# Side-chain replacements in a minibinder against a Thalassobacter glyoxalase

The site on this Thalassobacter glyoxalase posed a problem of mixed chemistry. Its strands displayed aromatic, aliphatic and methionine side chains, while the adjoining loops combined nonpolar residues with acidic groups and exposed backbone. A binder had to cover the oily surface without depriving nearby polar groups of hydrogen-bond partners.

Target sequence: MTFIPGTILWTELMTSDPHAAAAYYNRTAGWTVEEVDMGTGPYHVARIGDTMVAGIMGMPEGMEDVEPYWLSYIGVQDVDATAAEAEAAGATIIQPPFEVQGVGRMTILKDPFGAQIAYMTPSG

Starting binder, a helical design of 86 residues: GASRANESLSEFLKRFRKENKDALQEMLKKYYAAENGGEGAEKEAEKVDVSEMTDEEFLEMLRMIKRLGPLAYPALKFAMAMSRLQ

Here is the predicted structure of the unmutated complex.
Amino acid sequence: MTFIPGTILWTELMTSDPHAAAAYYNRTAGWTVEEVDMGTGPYHVARIGDTMVAGIMGMPEGMEDVEPYWLSYIGVQDVDATAAEAEAAGATIIQPPFEVQGVGRMTILKDPFGAQIAYMTPSG
Amino acid sequence: GASRANESLSEFLKRFRKENKDALQEMLKKYYAAENGGEGAEKEAEKVDVSEMTDEEFLEMLRMIKRLGPLAYPALKFAMAMSRLQ
């Protein structure tokens, strides 16, 4: 996958009511959603035409009291190098880099300012 | 990973386990470390071969992994969804 390093490649919303959120963003942003059946409960992939723009999912079980939030993924050329640089600059690694075949390699951290962010290197 | 037009849910779950065994084994190890204070996590994870699980065992493991926290689980769900759509 070709991409512009440093841009946000994906974002996903965790919310207590993903169906209502899908309807809300359809009304406000024109997103149409496709539910992806993975046996784990729905993951909504939002689109504008043929372009995938975001994900919407429910809160993990046991985390119903957590405020809804977005997790964005910054595209980088080498997520392992980026994770090391981020940690040296004061970030906390939440999830060390891991790879999913055909999708990419990603890491999740808390930046030095307290915000959650992911980085990824897309496959291919 | 080739395109999987008309892939059933069961075929997807088996493929995902086989293609991503190492990542899933590492997440399982992290789960055991969080549950047991770190000791024996590798030994507990090694008792389980994720690629050989039934679909039901795999889905149950994913429910347990939710406890890794609100950030790692969404990233896994994103990656699974993208893999499913390929």

All structures and binding outcomes described here were computed, and none was measured. Each mutant carried one replacement and was compared with the baseline, meaning the best design at that point.

1. A81R replaced an alanine in binder helix 4 that lay against target V36, M38 and Y43. Its predicted effect was much weaker binding, and the baseline was retained. The mutant could not be placed reliably on the target. Arginine was probably too long and too polar for the space that a methyl group had occupied.

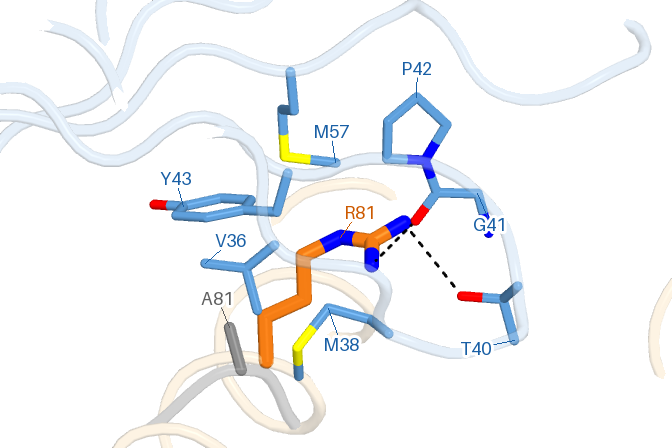
A81R beside target V36, M38 and Y43, with the old side chain in gray, the new one in orange and target residues in blue. The close-ups each come from a single predicted structure, whose polar contacts are dashed; the discussion ignores those that don't recur across predictions.

2. N20F altered binder helix 1, where the asparagine touched target V100 and hydrogen-bonded to the backbone of target Q101. The mutant's predicted affinity sank far below the baseline, so N20 stayed. No dependable binding geometry emerged. A phenyl ring cannot make that hydrogen bond, and its bulk may also have crowded the target loop.

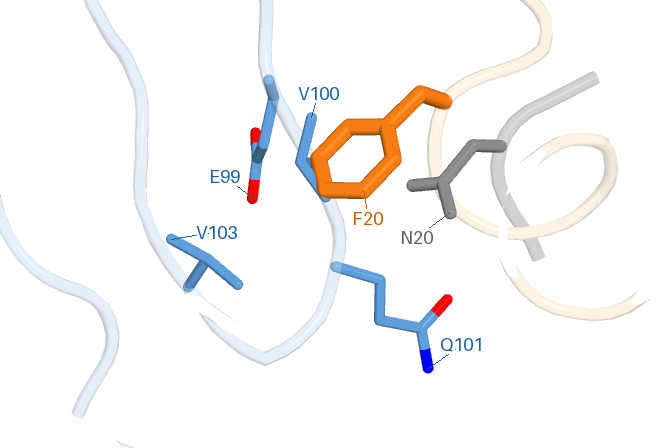
N20F, overlaid on the earlier design's pose, with target E99, V100, Q101 and V103.

3. N6G removed a side chain from a binder loop position that had no persistent contact with the target. In the model, this binder performed about like the baseline, which remained in place. The glycine made no lasting contact either, suggesting that the position contributed little to recognition.

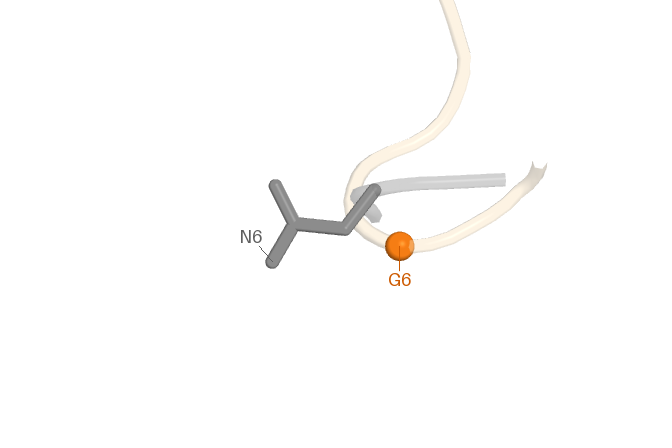
N6G, with no target residue near enough to be drawn.

4. Q86E changed the binder's terminal glutamine, which rested on target G102 and hydrogen-bonded to its backbone. The model estimated that binding was greatly diminished, and the replacement was discarded. The bound arrangement became uncertain. Glutamate resembles glutamine in size, so the added charge or the loss of the amide's hydrogen-bond donor was a likelier cause than crowding.

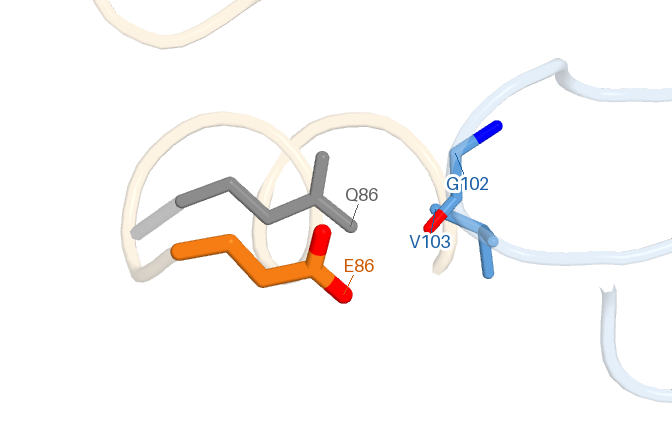
Q86E alongside target G102 and V103.

5. F12E put an acidic residue into binder helix 1, in place of a ring that contacted target M38. The mutant was classified as affinity-enhancing in the prediction and became the baseline. Binder E12 still touched M38. Binder L13 gained contact with target M38 and binder A23 with target F98, while binder L59 shifted from target G39 to T40. Binder P70 and Y73 lost contact with target Y69 and P60, respectively. Removing the ring may have let helix 1 settle more favorably, as no charge pairing explained the gain.

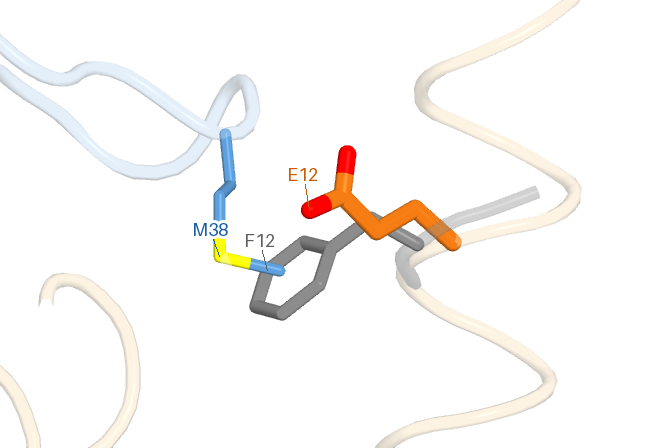
F12E next to target M38.

6. K66V replaced a lysine in binder helix 3 that leaned on target P60. The expected effect was weaker binding, and the lysine was kept. The valine touched target P60 and M63. Binder L13, F16 and K30 gained contacts with target T40, M38 and P96, respectively, but binder P74 parted from target M57. The added contacts did not explain the decline, although a branched, nonpolar residue may have suited this helical position poorly.

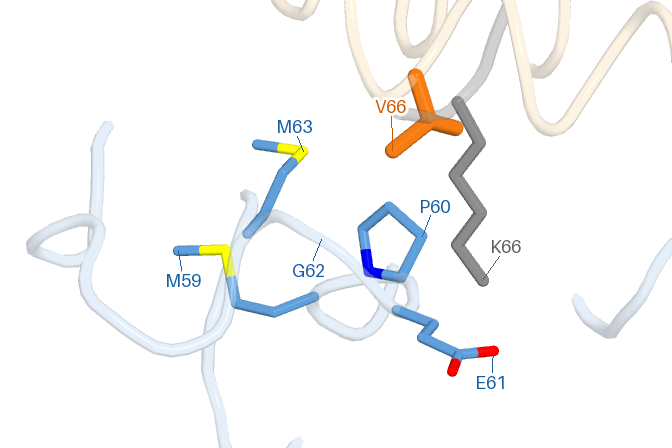
K66V with the target segment from M59 to M63.

7. R84E reversed the charge of a residue in binder helix 4 that lay along target V36 and M38 and hydrogen-bonded to the backbone of target D37. Computed affinity fell far below the baseline, and R84 was retained. The model found no trustworthy placement for the mutant. Glutamate is shorter and cannot donate a hydrogen bond as arginine does, and it may have been repelled by D37.

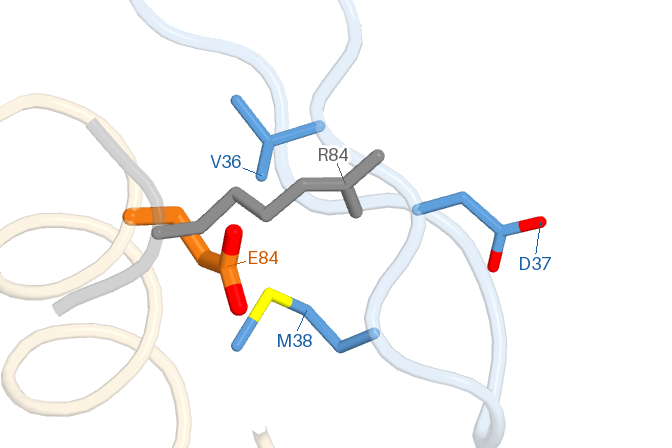
R84E near target V36, D37 and M38.

8. A75V enlarged an alanine in binder helix 4 that contacted target Y73 and I108. The binder bearing it outperformed the baseline in predicted binding and was carried forward, with F12E still present. The valine kept both contacts and also reached target F98 and M106, probably filling spare hydrophobic space over the strands. Elsewhere, binder L71 met target M63, binder Y73 hydrogen-bonded to target T40, and binder L59 returned from target T40 to G39. Binder E12 and K66 lost touch with target M38 and P60, respectively.

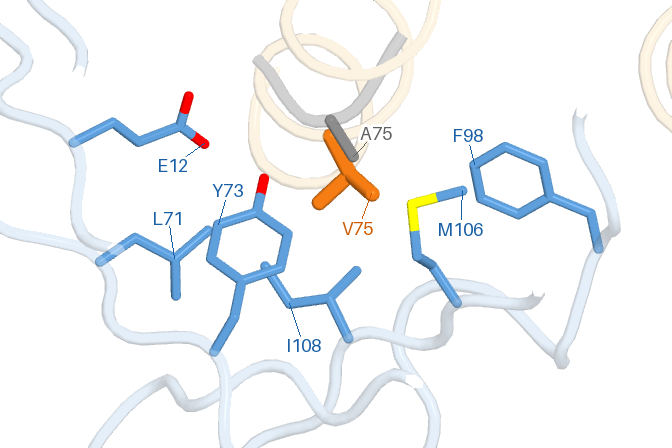
A75V among target Y73, F98, M106 and I108.

9. K77I replaced a lysine in binder helix 4 that hydrogen-bonded to the target's T40 side chain and to the backbone of T40 and G41, while lying against target Y43 and M57. The model estimated a large loss of binding, and the baseline stood. Isoleucine touched T40, Y43 and M57 but made none of those bonds. Binder K30 and Y31 also lost their bonds to target Q95. New hydrogen bonds from binder P70 and Q86 apparently could not make up for the missing amino group.

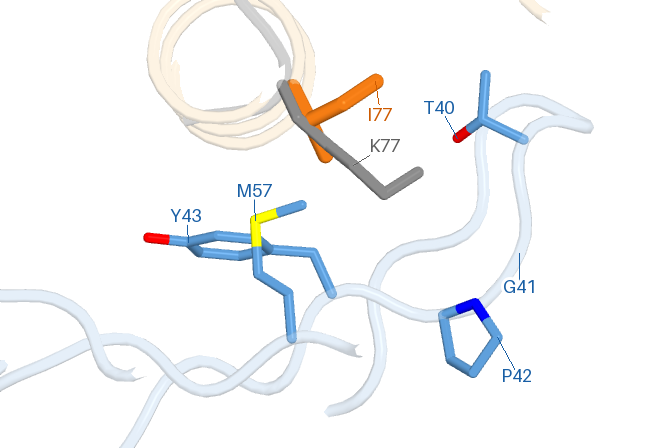
K77I with target T40, G41, Y43 and M57.

10. M27Y exchanged a methionine in binder helix 1 that rested against target F98. The prediction classed the mutant as strongly affinity-reducing, and it was dropped. Its position on the target was unresolved. A flexible methionine could presumably conform to the F98 ring in a way that the broader, more rigid tyrosine could not.

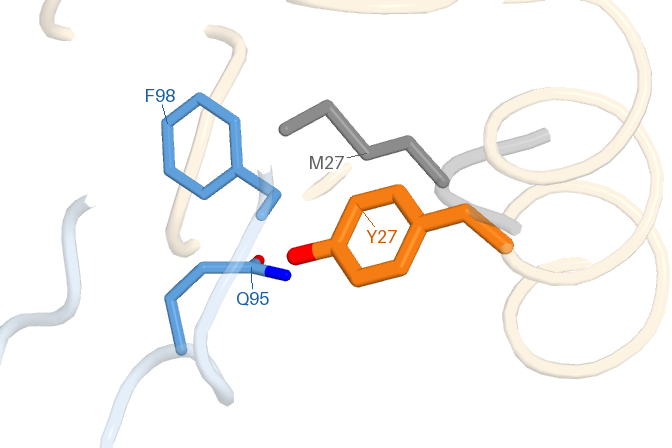
M27Y, overlaid on the earlier design's pose, with target Q95 and F98.

11. K66E reversed the charge of the lysine in binder helix 3, which in this baseline touched target E61. The predicted effect was stronger binding, and the replacement joined F12E and A75V in the baseline. The glutamate contacted target P60 and E61 and hydrogen-bonded to the E61 backbone, despite the proximity of the two negative charges. That bond may have outweighed the repulsion, since a glutamate side chain can accept a hydrogen bond from a backbone amide, whereas lysine and valine side chains cannot.

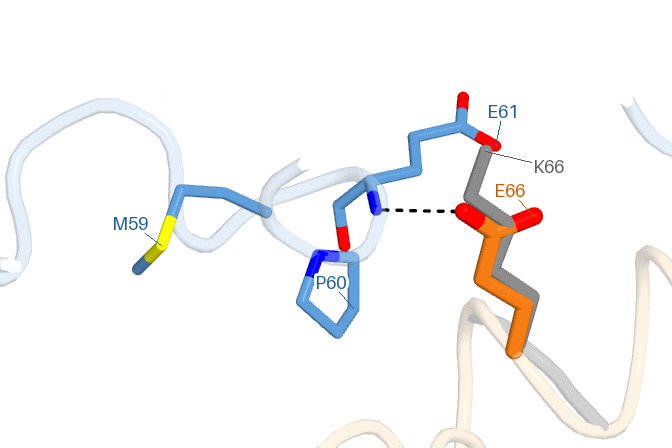
K66E beside target M59, P60 and E61.

12. G1N added a side chain to the binder's first residue, which had no stable target contact. Predicted affinity stayed roughly level with the baseline, and the replacement was not adopted. The asparagine likewise found no steady partner. The hydrogen bond between binder Y73 and target T40 disappeared, which suggested that it mattered little.

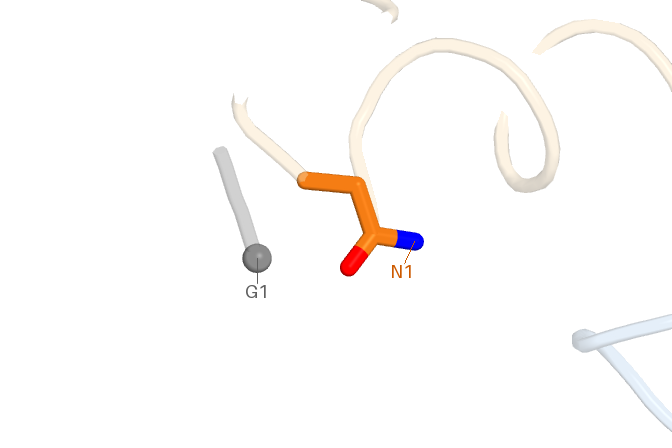
G1N, with the old binder overlaid on the new pose and no target residue close enough to show.

13. K30R substituted one basic residue for another in binder helix 1, where lysine hydrogen-bonded to target Q95 and the backbone of target I94. In the model, this binder underperformed the baseline by a wide margin and was set aside. Arginine kept the I94 bond and touched target P96 but lost the Q95 bond, and binder Q86 came away from target G102. The geometry of the lysine amino group thus seemed to matter beyond its charge.

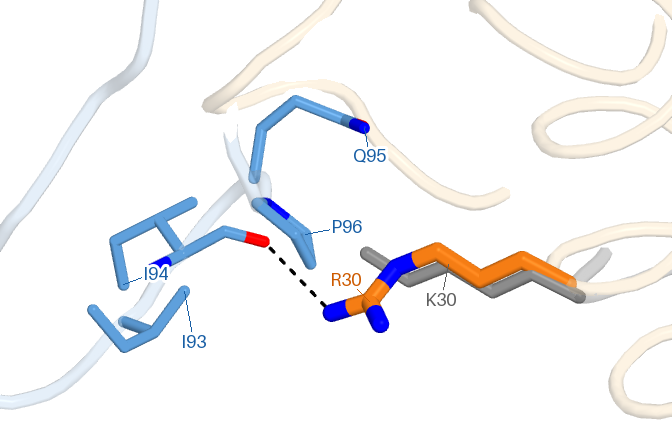
K30R near target I94, Q95 and P96.

14. L71E placed a carboxylate in the binder loop before helix 4, where leucine contacted target M63, I94 and Q116. The model estimated sharply diminished binding, so the leucine remained. Glutamate kept only the I94 contact, and binder E66 lost its interactions with target E61. A charge on this largely nonpolar patch probably loosened both the loop and the neighboring part of helix 3.

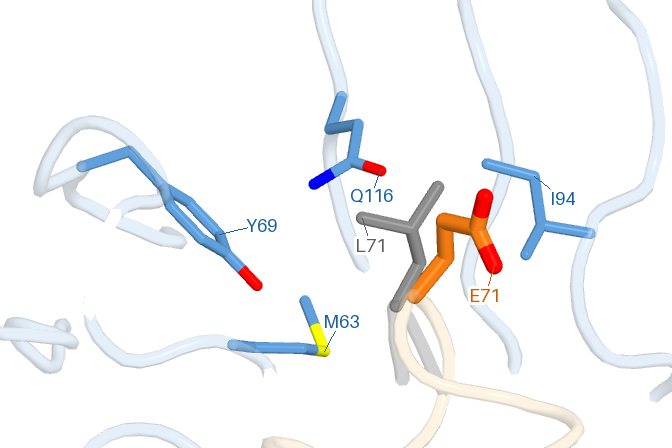
L71E with target M63, Y69, I94 and Q116.

15. K77I was tested again, now on the baseline containing K66E. The binder's lysine still bonded to target T40 and G41 and lay against target Y43 and M57. The computed classification was strongly affinity-reducing, and K77 was kept. Isoleucine again preserved the packing without the hydrogen bonds. Binder L62 and Y73 lost their interactions with target T40, and binder M82 left target V45, although binder Q86 gained a bond to target G102. Similar results in two backgrounds pointed to the lysine's polar bonds as the important feature.

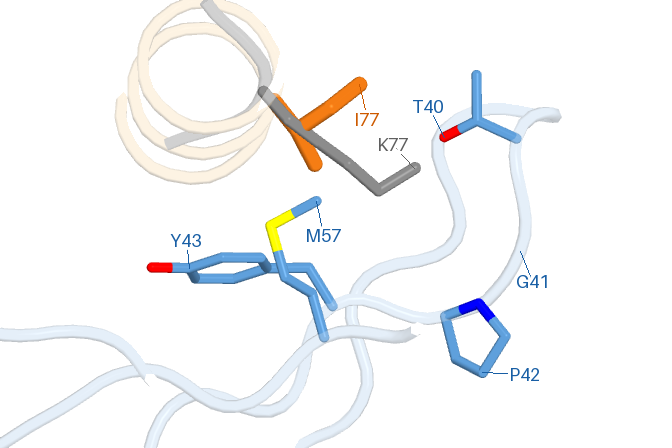
K77I beside target T40, G41, P42, Y43 and M57.

16. L13F introduced a ring into binder helix 1 at a leucine that touched target M38. Binding was expected to become much weaker, and the baseline was unchanged. Phenylalanine still touched M38, and no other contact changed, so the contacts did not explain the result. Strain in the binder's own packing was one possibility.

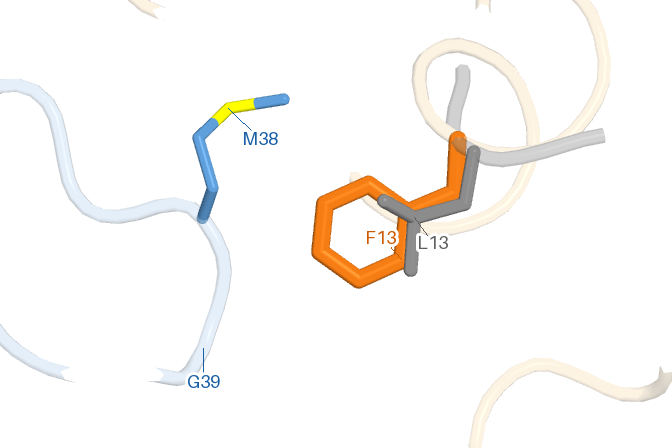
L13F next to target M38 and G39.

17. G69S changed a binder loop glycine that lacked any consistent target contact. The mutant's modelled affinity remained close to the baseline, and the glycine was retained. Serine only grazed target I94. Binder A23 lost contact with target F98, and binder Y73 with target T40 and M57, apparently at little cost.

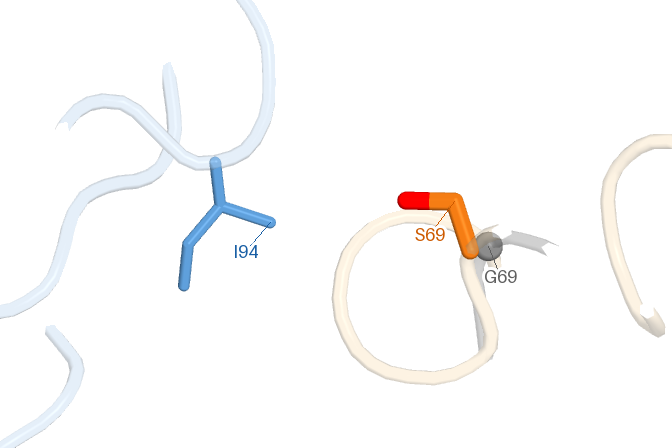
G69S near target I94.

The best design overall carried F12E, A75V and K66E, and its predicted binding was far better than that of the starting binder. Its interface was modelled with confidence.

Final sequence: GASRANESLSEELKRFRKENKDALQEMLKKYYAAENGGEGAEKEAEKVDVSEMTDEEFLEMLRMIERLGPLAYPVLKFAMAMSRLQ

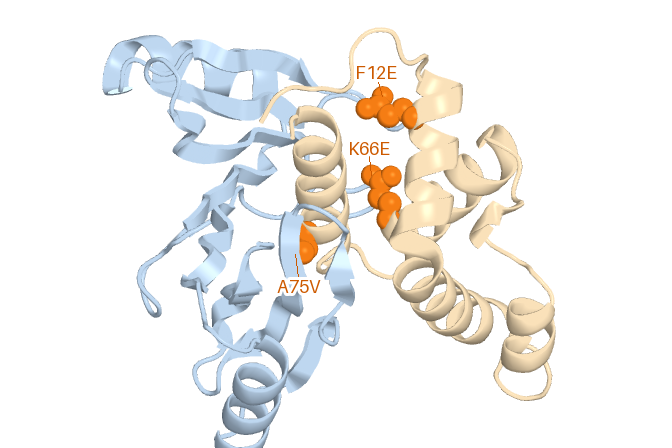
The whole final complex, with the target in pale blue, the binder in pale orange and the side chains introduced by F12E, A75V and K66E as orange spheres.

The predictions favored a binder that laid a closely fitted hydrophobic face of helix 4 across the target's strands. Binder F78 contacted target W10, Y43, Y73, M106 and M120, flanked by binder P74, A79, M82 and L85, although none of these positions was varied. Valine was preferred to alanine at binder position 75, and alanine to arginine at 81. Flexible or aliphatic side chains extended the nonpolar surface, with binder L13 on target M38, binder M27 on target F98 and binder L71 on target M63 and I94.

Around that core, the predictions favored polar side chains able to reach the target's backbone: asparagine at binder position 20, lysine at 30 and 77, glutamate at 66 and arginine at 84. Glutamine was preferred to glutamate at 86, and glutamate to phenylalanine at 12. The replacements they disfavored were aromatic rings at 13, 20 and 27, arginine at 30 and 81, glutamate at 71, 84 and 86, and branched nonpolar residues at 66 and 77.